Designing an antibody Fv against a Clostridium Fis family protein

The starting design is an antibody Fv of 223 residues, modelled against a largely helical patch of a regulatory Fis family protein from Clostridium.

Target sequence: MEVLELLELLKLVNSELEKNKSLTSIAKVLGVNESTIRKKLNKLGYKRIGNQFVLSSENTSKTTGTMSRKSTS

Starting design: VH: QVQLQESGPGLVAPSQSLSITCTVSGFSLTLHNVNWVRQPPGKGLEWLGMISTLNVEKYNSALKSRLSISKDNSKSQVFLKMNSLHTDDTARYYCARRTIDGIDYWGQGTTLTVSS VL: DIVLTQSPASLSASVGETVTITCRASGNINSELAWYQQKQGKSPQLLVYSASNLEDGVPSRFSGSGSGTQYSLKINSLQPEDFGSYYCQHLYNYPLTFGGGTKLEIK

Residues are numbered sequentially along each chain. All structures and all shifts in binding are computed predictions, and none has been checked by experiment.

The design sits over target residues K28 to V32. Heavy-chain N33 and light-chain Y94 hydrogen-bond to the backbone of target V29, heavy-chain S52 bonds to the backbone of target L30, and light-chain Y92 makes a backbone hydrogen bond with target K28. Heavy-chain T53, L54, V56, R98 and I100 supply packing around this stretch. Farther out, heavy-chain T30 hydrogen-bonds to target E8, and salt bridges join heavy-chain D101 to target K21 and light-chain E32 to target K28.

1. The first variant combines heavy-chain L31R and E57K. L31 only grazes target E8 and L12, and E57 has no lasting contact with the target. Computed binding goes up, and the variant becomes the current lead, carrying both changes forward. R31 lies against target K11 and L12, while K57 still makes no steady contact. The arginine's longer reach is a plausible cause, although the two changes are not tested separately.

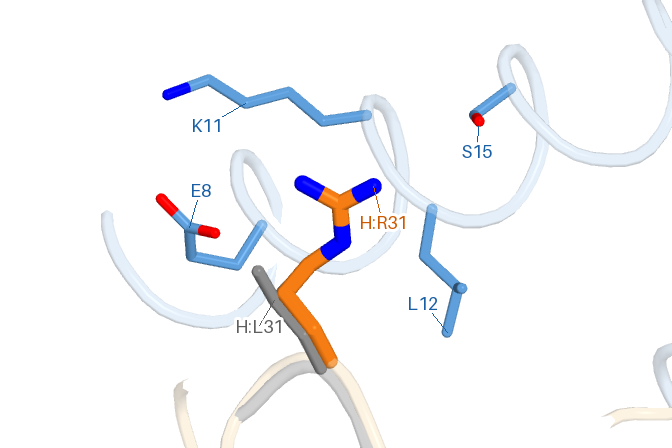
Heavy-chain L31R is shown with the old side chain in gray, the new one in orange, and target E8, K11, L12 and S15 in blue. Dashes in these pictures mark polar contacts in a single prediction; the description keeps to bonds found in a majority of the models.

2. Heavy-chain R31I replaces the arginine that rests on target K11 and L12. Computed binding goes down, so the lead keeps R31. The isoleucine only brushes target E8 and L12, much as leucine did. This suggests that a short hydrophobic side chain cannot reach far enough along the helix.

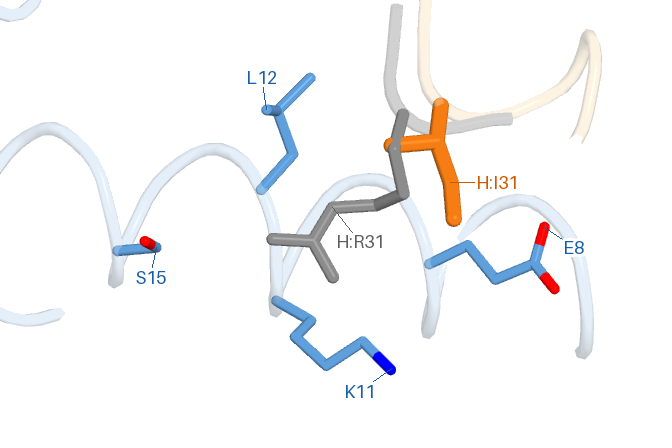
Heavy-chain R31I is shown beside target E8, K11, L12 and S15.

3. Heavy-chain T53V alters a CDR-H2 residue that leans on target L30. Here computed binding goes up, and V53 joins R31 and K57 in the current lead. Valine keeps the contact with target L30 and adds L12. It has nearly the shape of threonine, with a methyl in place of the hydroxyl, so it probably suits the two leucines better without needing more room.

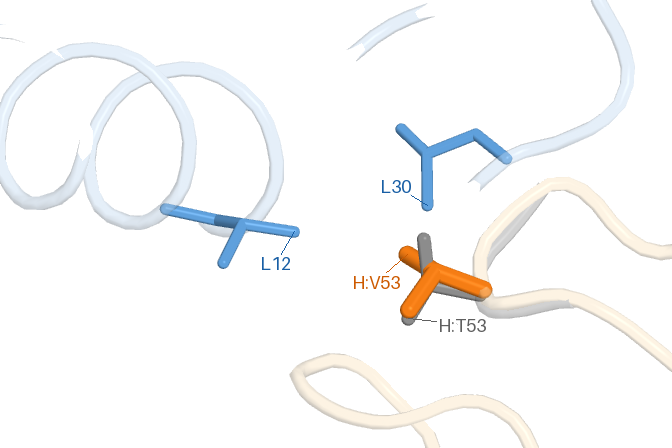
Heavy-chain T53V appears with target L12 and L30.

4. Heavy-chain V53K puts lysine where valine meets target L12 and L30. Computed binding goes down sharply. The complex can no longer be modelled reliably, so the new contacts are unknown. A long, charged side chain is likely a poor match for two leucines, since burying a charge strips it of water.

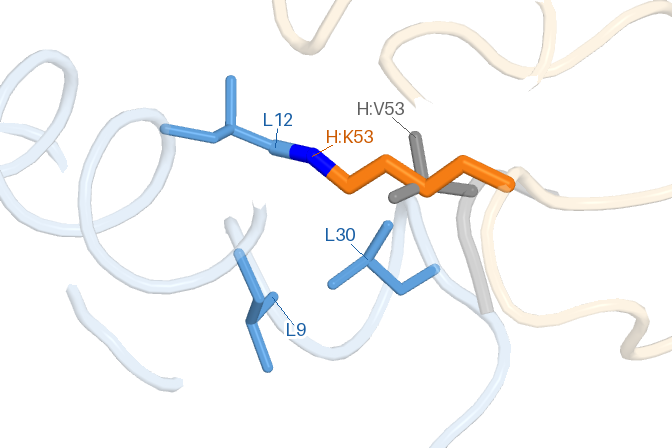
Heavy-chain V53K is drawn near target L9, L12 and L30.

5. Heavy-chain T30D comes together with heavy-chain K58F. In the current lead, T30 rests against target E8 and K58 skims target G31. The pair sends computed binding far down, and the position of the Fv becomes uncertain. Repulsion between the new aspartate and target E8 is one possible cause, but the phenylalanine may also contribute.

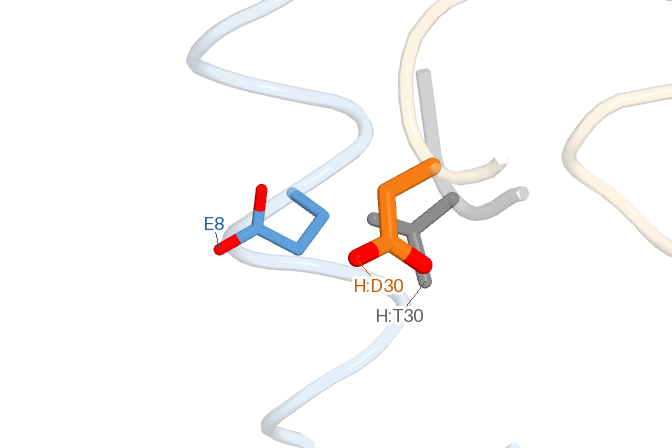
Heavy-chain T30D is shown with target E8.

6. This variant makes heavy-chain R31K and S52R. In the current lead, R31 forms a salt bridge with target E8 as well as touching K11 and L12, while S52 sits against target L30 and bonds to its backbone. Computed binding goes down steeply, with no dependable model of the complex. Arginine may be too large for the space serine occupies, though its effect cannot be separated from the loss of R31.

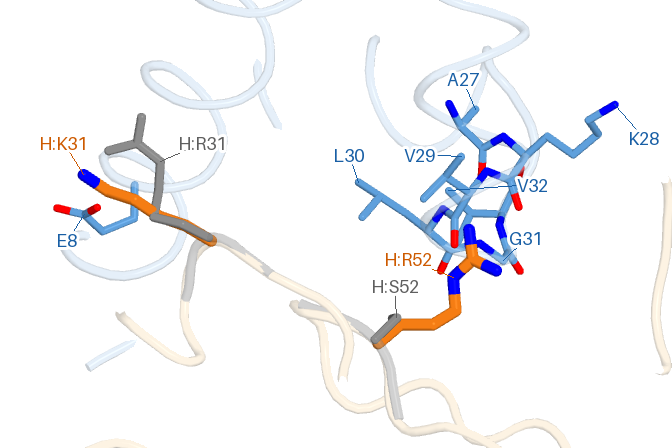
Heavy-chain R31K and S52R are laid onto the earlier design's pose, with target E8 and A27 through V32.

7. Heavy-chain N33D changes the CDR-H1 residue that hydrogen-bonds to the backbone of target V29. Computed binding goes down. The aspartate loses the bond and only grazes target V29 and L30. The likely reason is that asparagine's amide can donate a hydrogen to a backbone carbonyl, whereas a carboxylate of the same size cannot.

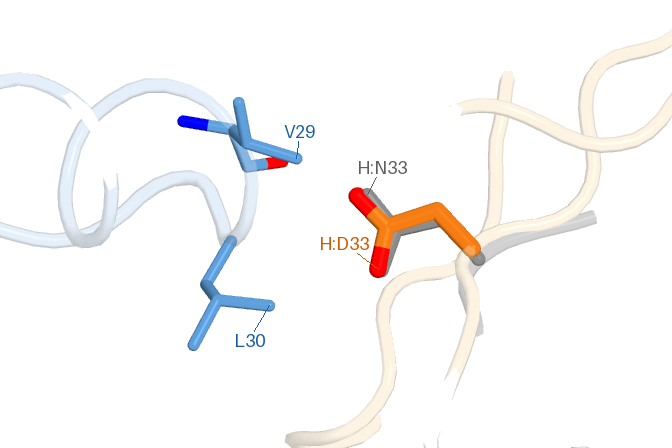
Heavy-chain N33D appears beside target V29 and L30.

8. Heavy-chain D101K reverses the charge of the CDR-H3 residue paired with target K21. With this change, computed binding goes down. K101 finds no steady partner, and other contacts disappear too: heavy-chain R31 leaves target L12, and heavy-chain I100 leaves target E16, which it touches in the lead. The salt bridge may therefore help seat the surrounding loops as well as attract the target.

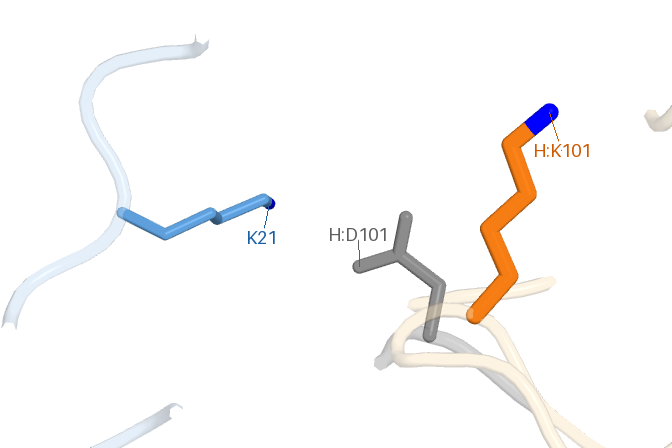
Heavy-chain D101K is drawn with target K21.

9. Heavy-chain R98Y places an aromatic ring in CDR-H3, where arginine lies against target V29. Computed binding goes down relative to the lead. Tyrosine still touches target V29, so the contacts do not explain the difference.

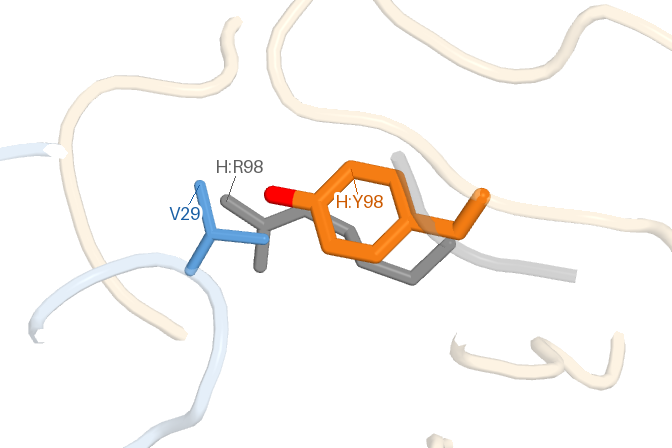
Heavy-chain R98Y is shown next to target V29.

10. Light-chain Y94Q replaces the CDR-L3 tyrosine that hydrogen-bonds to the backbone of target V29. The change takes computed binding down. Glutamine makes no lasting contact with the target. Although it can donate hydrogen bonds, it probably lacks the reach and rigidity with which the ring positions its hydroxyl.

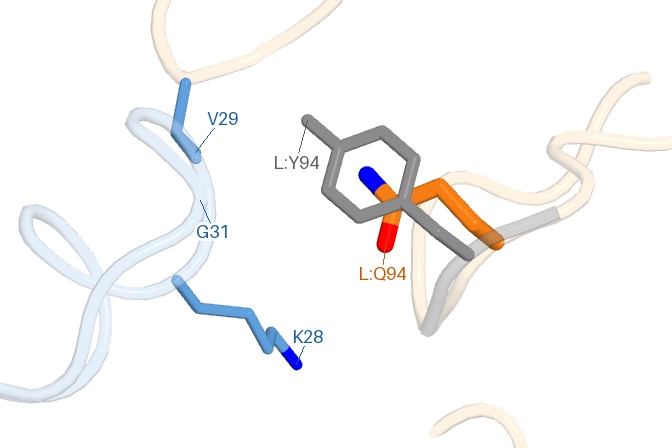
Light-chain Y94Q appears with target K28, V29 and G31.

11. Heavy-chain N33E returns to the asparagine bonded to the backbone of target V29. Computed binding goes down by a wide margin, and no trustworthy arrangement of the complex emerges. Like aspartate, glutamate brings a negative charge and no donor, and its extra length may also crowd the site.

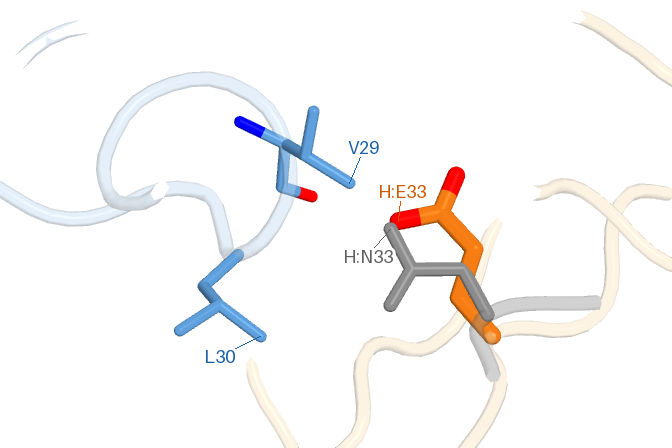
Heavy-chain N33E is drawn beside target V29 and L30.

12. Heavy-chain R31I and V53I alter two residues that share target L12. R31 also meets target E8 and K11, and V53 meets target L30. Computed binding goes far down. I31 only skims target E8 and L12, and I53 keeps L30 but loses L12. Heavy-chain T30 gains a hydrogen bond to target E8 and heavy-chain K58 settles against target G31, evidently without compensating. The fall exceeds that for R31I in variant 2, which hints that isoleucine at 53 adds a cost in this setting.

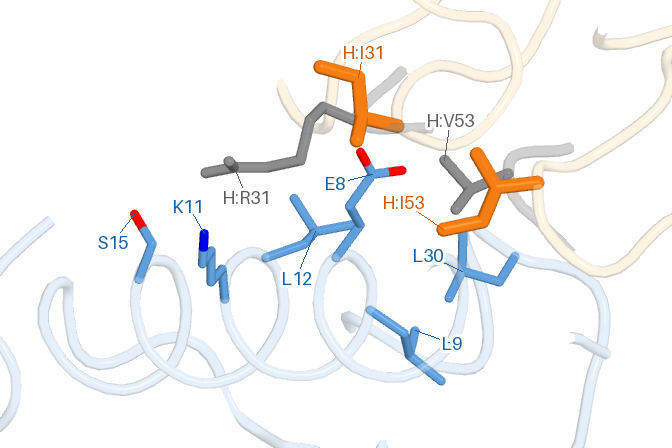
Heavy-chain R31I and V53I are shown among target E8, L9, K11, L12, S15 and L30.

13. Heavy-chain R31K is paired with light-chain Y94F. R31 engages target E8, K11 and L12, and Y94 bonds to the backbone of target V29. Computed binding goes down sharply. K31 has only glancing contact with target E8 and L12, while F94 touches target G31 and has no hydroxyl to make the old bond. Both changes look conservative, yet each removes a specific polar interaction, and either could account for much of the loss.

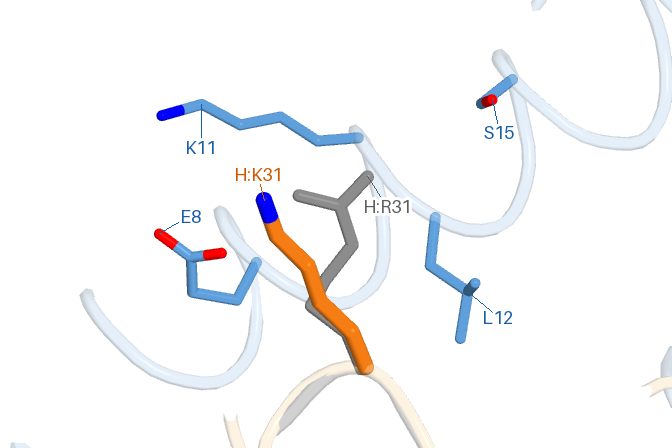
Heavy-chain R31K appears with target E8, K11, L12 and S15.

14. Heavy-chain R31P and V53I replace the arginine on target E8, K11 and L12 and the valine on target L12 and L30. Computed binding goes down. Proline has no steady contact, and I53 now meets target E8, L9 and L30. Neither holds target L12, which may contribute to the loss. The fall is smaller than in variant 12, perhaps because I53 sits differently here.

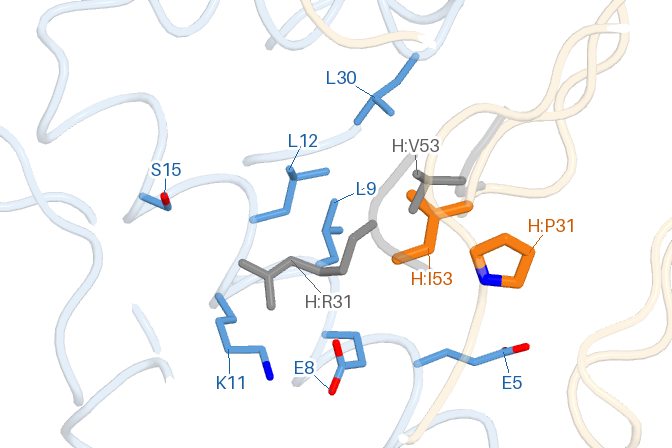
Heavy-chain V53I and R31P are drawn with target residues including E8, L9, K11, L12 and L30.

15. Light-chain L91H and Y94R both lie in CDR-L3. L91 has no regular contact with the target, while Y94 bonds to the backbone of target V29. Together they bring computed binding far down. H91 brushes target K28, and R94 bonds to the backbone of K28 instead of V29. The shifted bond may be a poor substitute, and histidine could also disturb the loop.

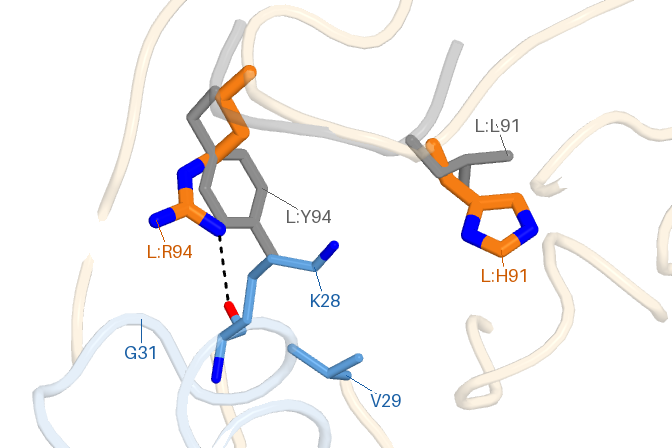
Light-chain Y94R and L91H are shown near target K28, V29 and G31.

16. Heavy-chain R31K accompanies light-chain Y92D. R31 contacts target E8, K11 and L12, and Y92 makes a backbone hydrogen bond with target K28. Computed binding goes down steeply. D92 forms a salt bridge with target K28, but light-chain E32 loses its own, so one bridge merely replaces another. K31 again only grazes target E8 and L12, heavy-chain T30 comes away from target E8, and heavy-chain K58 gains contact with target G31. The looser hold on the helix probably contributes, though neither change is isolated.

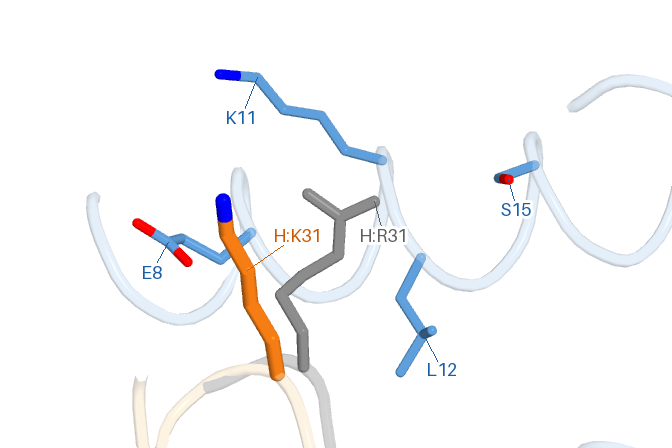
Heavy-chain R31K is drawn alongside target E8, K11, L12 and S15.

17. Heavy-chain S52F replaces the serine that touches target L30 and bonds to its backbone. Computed binding goes far down, and the Fv cannot be placed with confidence. Phenylalanine removes the hydroxyl and adds considerable bulk. Together with S52R in variant 6, this suggests that the position has room only for something small.

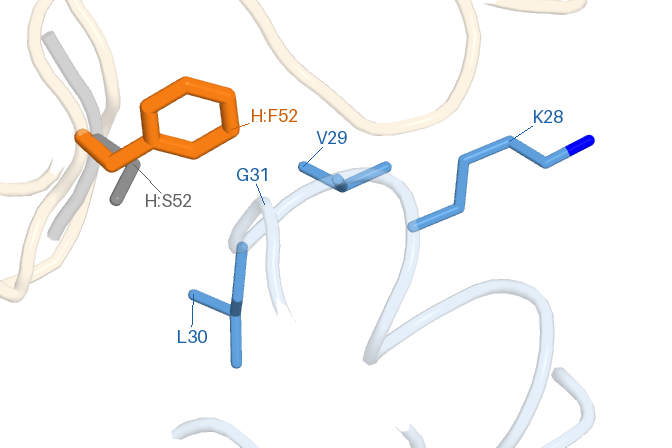
Heavy-chain S52F appears with target K28, V29, L30 and G31.

18. Light-chain Y94K puts lysine in place of the tyrosine bonded to the backbone of target V29. Against the current lead, computed binding goes down. Lysine bonds to the backbone of target K28, as arginine did. Every replacement tried at this position loses the bond to V29, which suggests that the particular partner matters and that a neighbouring bond does not make up for it.

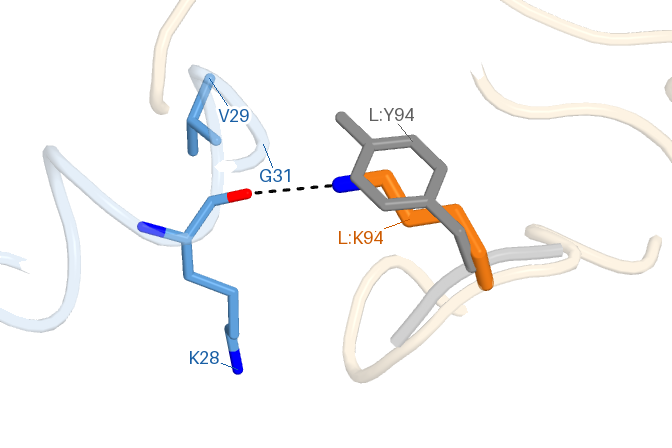
Light-chain Y94K is shown beside target K28, V29 and G31.

The best design overall is variant 3, which carries heavy-chain L31R, T53V and E57K and an unchanged light chain. Its computed binding is far above that of the starting design, and its interface is predicted with moderate confidence.

Final design: VH: QVQLQESGPGLVAPSQSLSITCTVSGFSLTRHNVNWVRQPPGKGLEWLGMISVLNVKKYNSALKSRLSISKDNSKSQVFLKMNSLHTDDTARYYCARRTIDGIDYWGQGTTLTVSS VL: DIVLTQSPASLSASVGETVTITCRASGNINSELAWYQQKQGKSPQLLVYSASNLEDGVPSRFSGSGSGTQYSLKINSLQPEDFGSYYCQHLYNYPLTFGGGTKLEIK

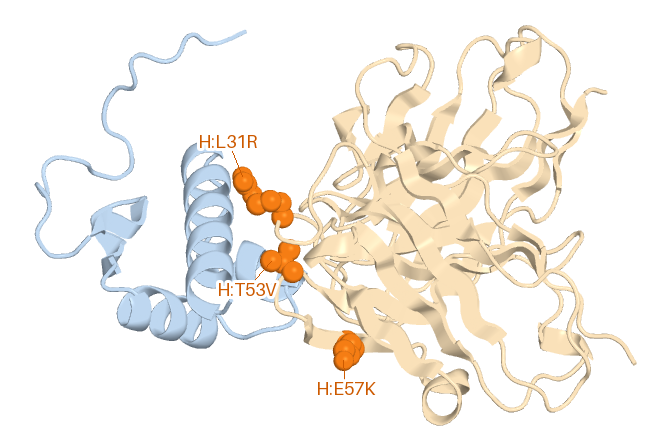
The whole final complex is shown with the target in pale blue, the binder in pale orange, and the side chains that differ from the start as orange spheres.

The predictions favor a binder that hydrogen-bonds to the target backbone at V29 and L30 through precisely placed side chains: an amide at heavy-chain N33, a small hydroxyl residue at heavy-chain S52 and a tyrosine at light-chain 94. Beside these bonds, target L9, L12 and L30 suit hydrophobic partners, with compact valine at heavy-chain 53 and leucine retained at 54. Arginine is the favored residue among those tried at heavy-chain 31, where it can lie along target K11 and L12 while pairing with E8.

The models also favor an acid at heavy-chain 101 for target K21, and arginine over tyrosine at heavy-chain 98. Heavy-chain L54, V56 and I100 and light-chain E32 take part in the interface but are never varied, and the separate value of heavy-chain K57 is unknown. The changes to avoid, on these predictions, are acids at heavy-chain 33, bulk at heavy-chain 52, lysine at heavy-chain 53 or 101, and swaps that keep a residue's general character while giving up its specific contact.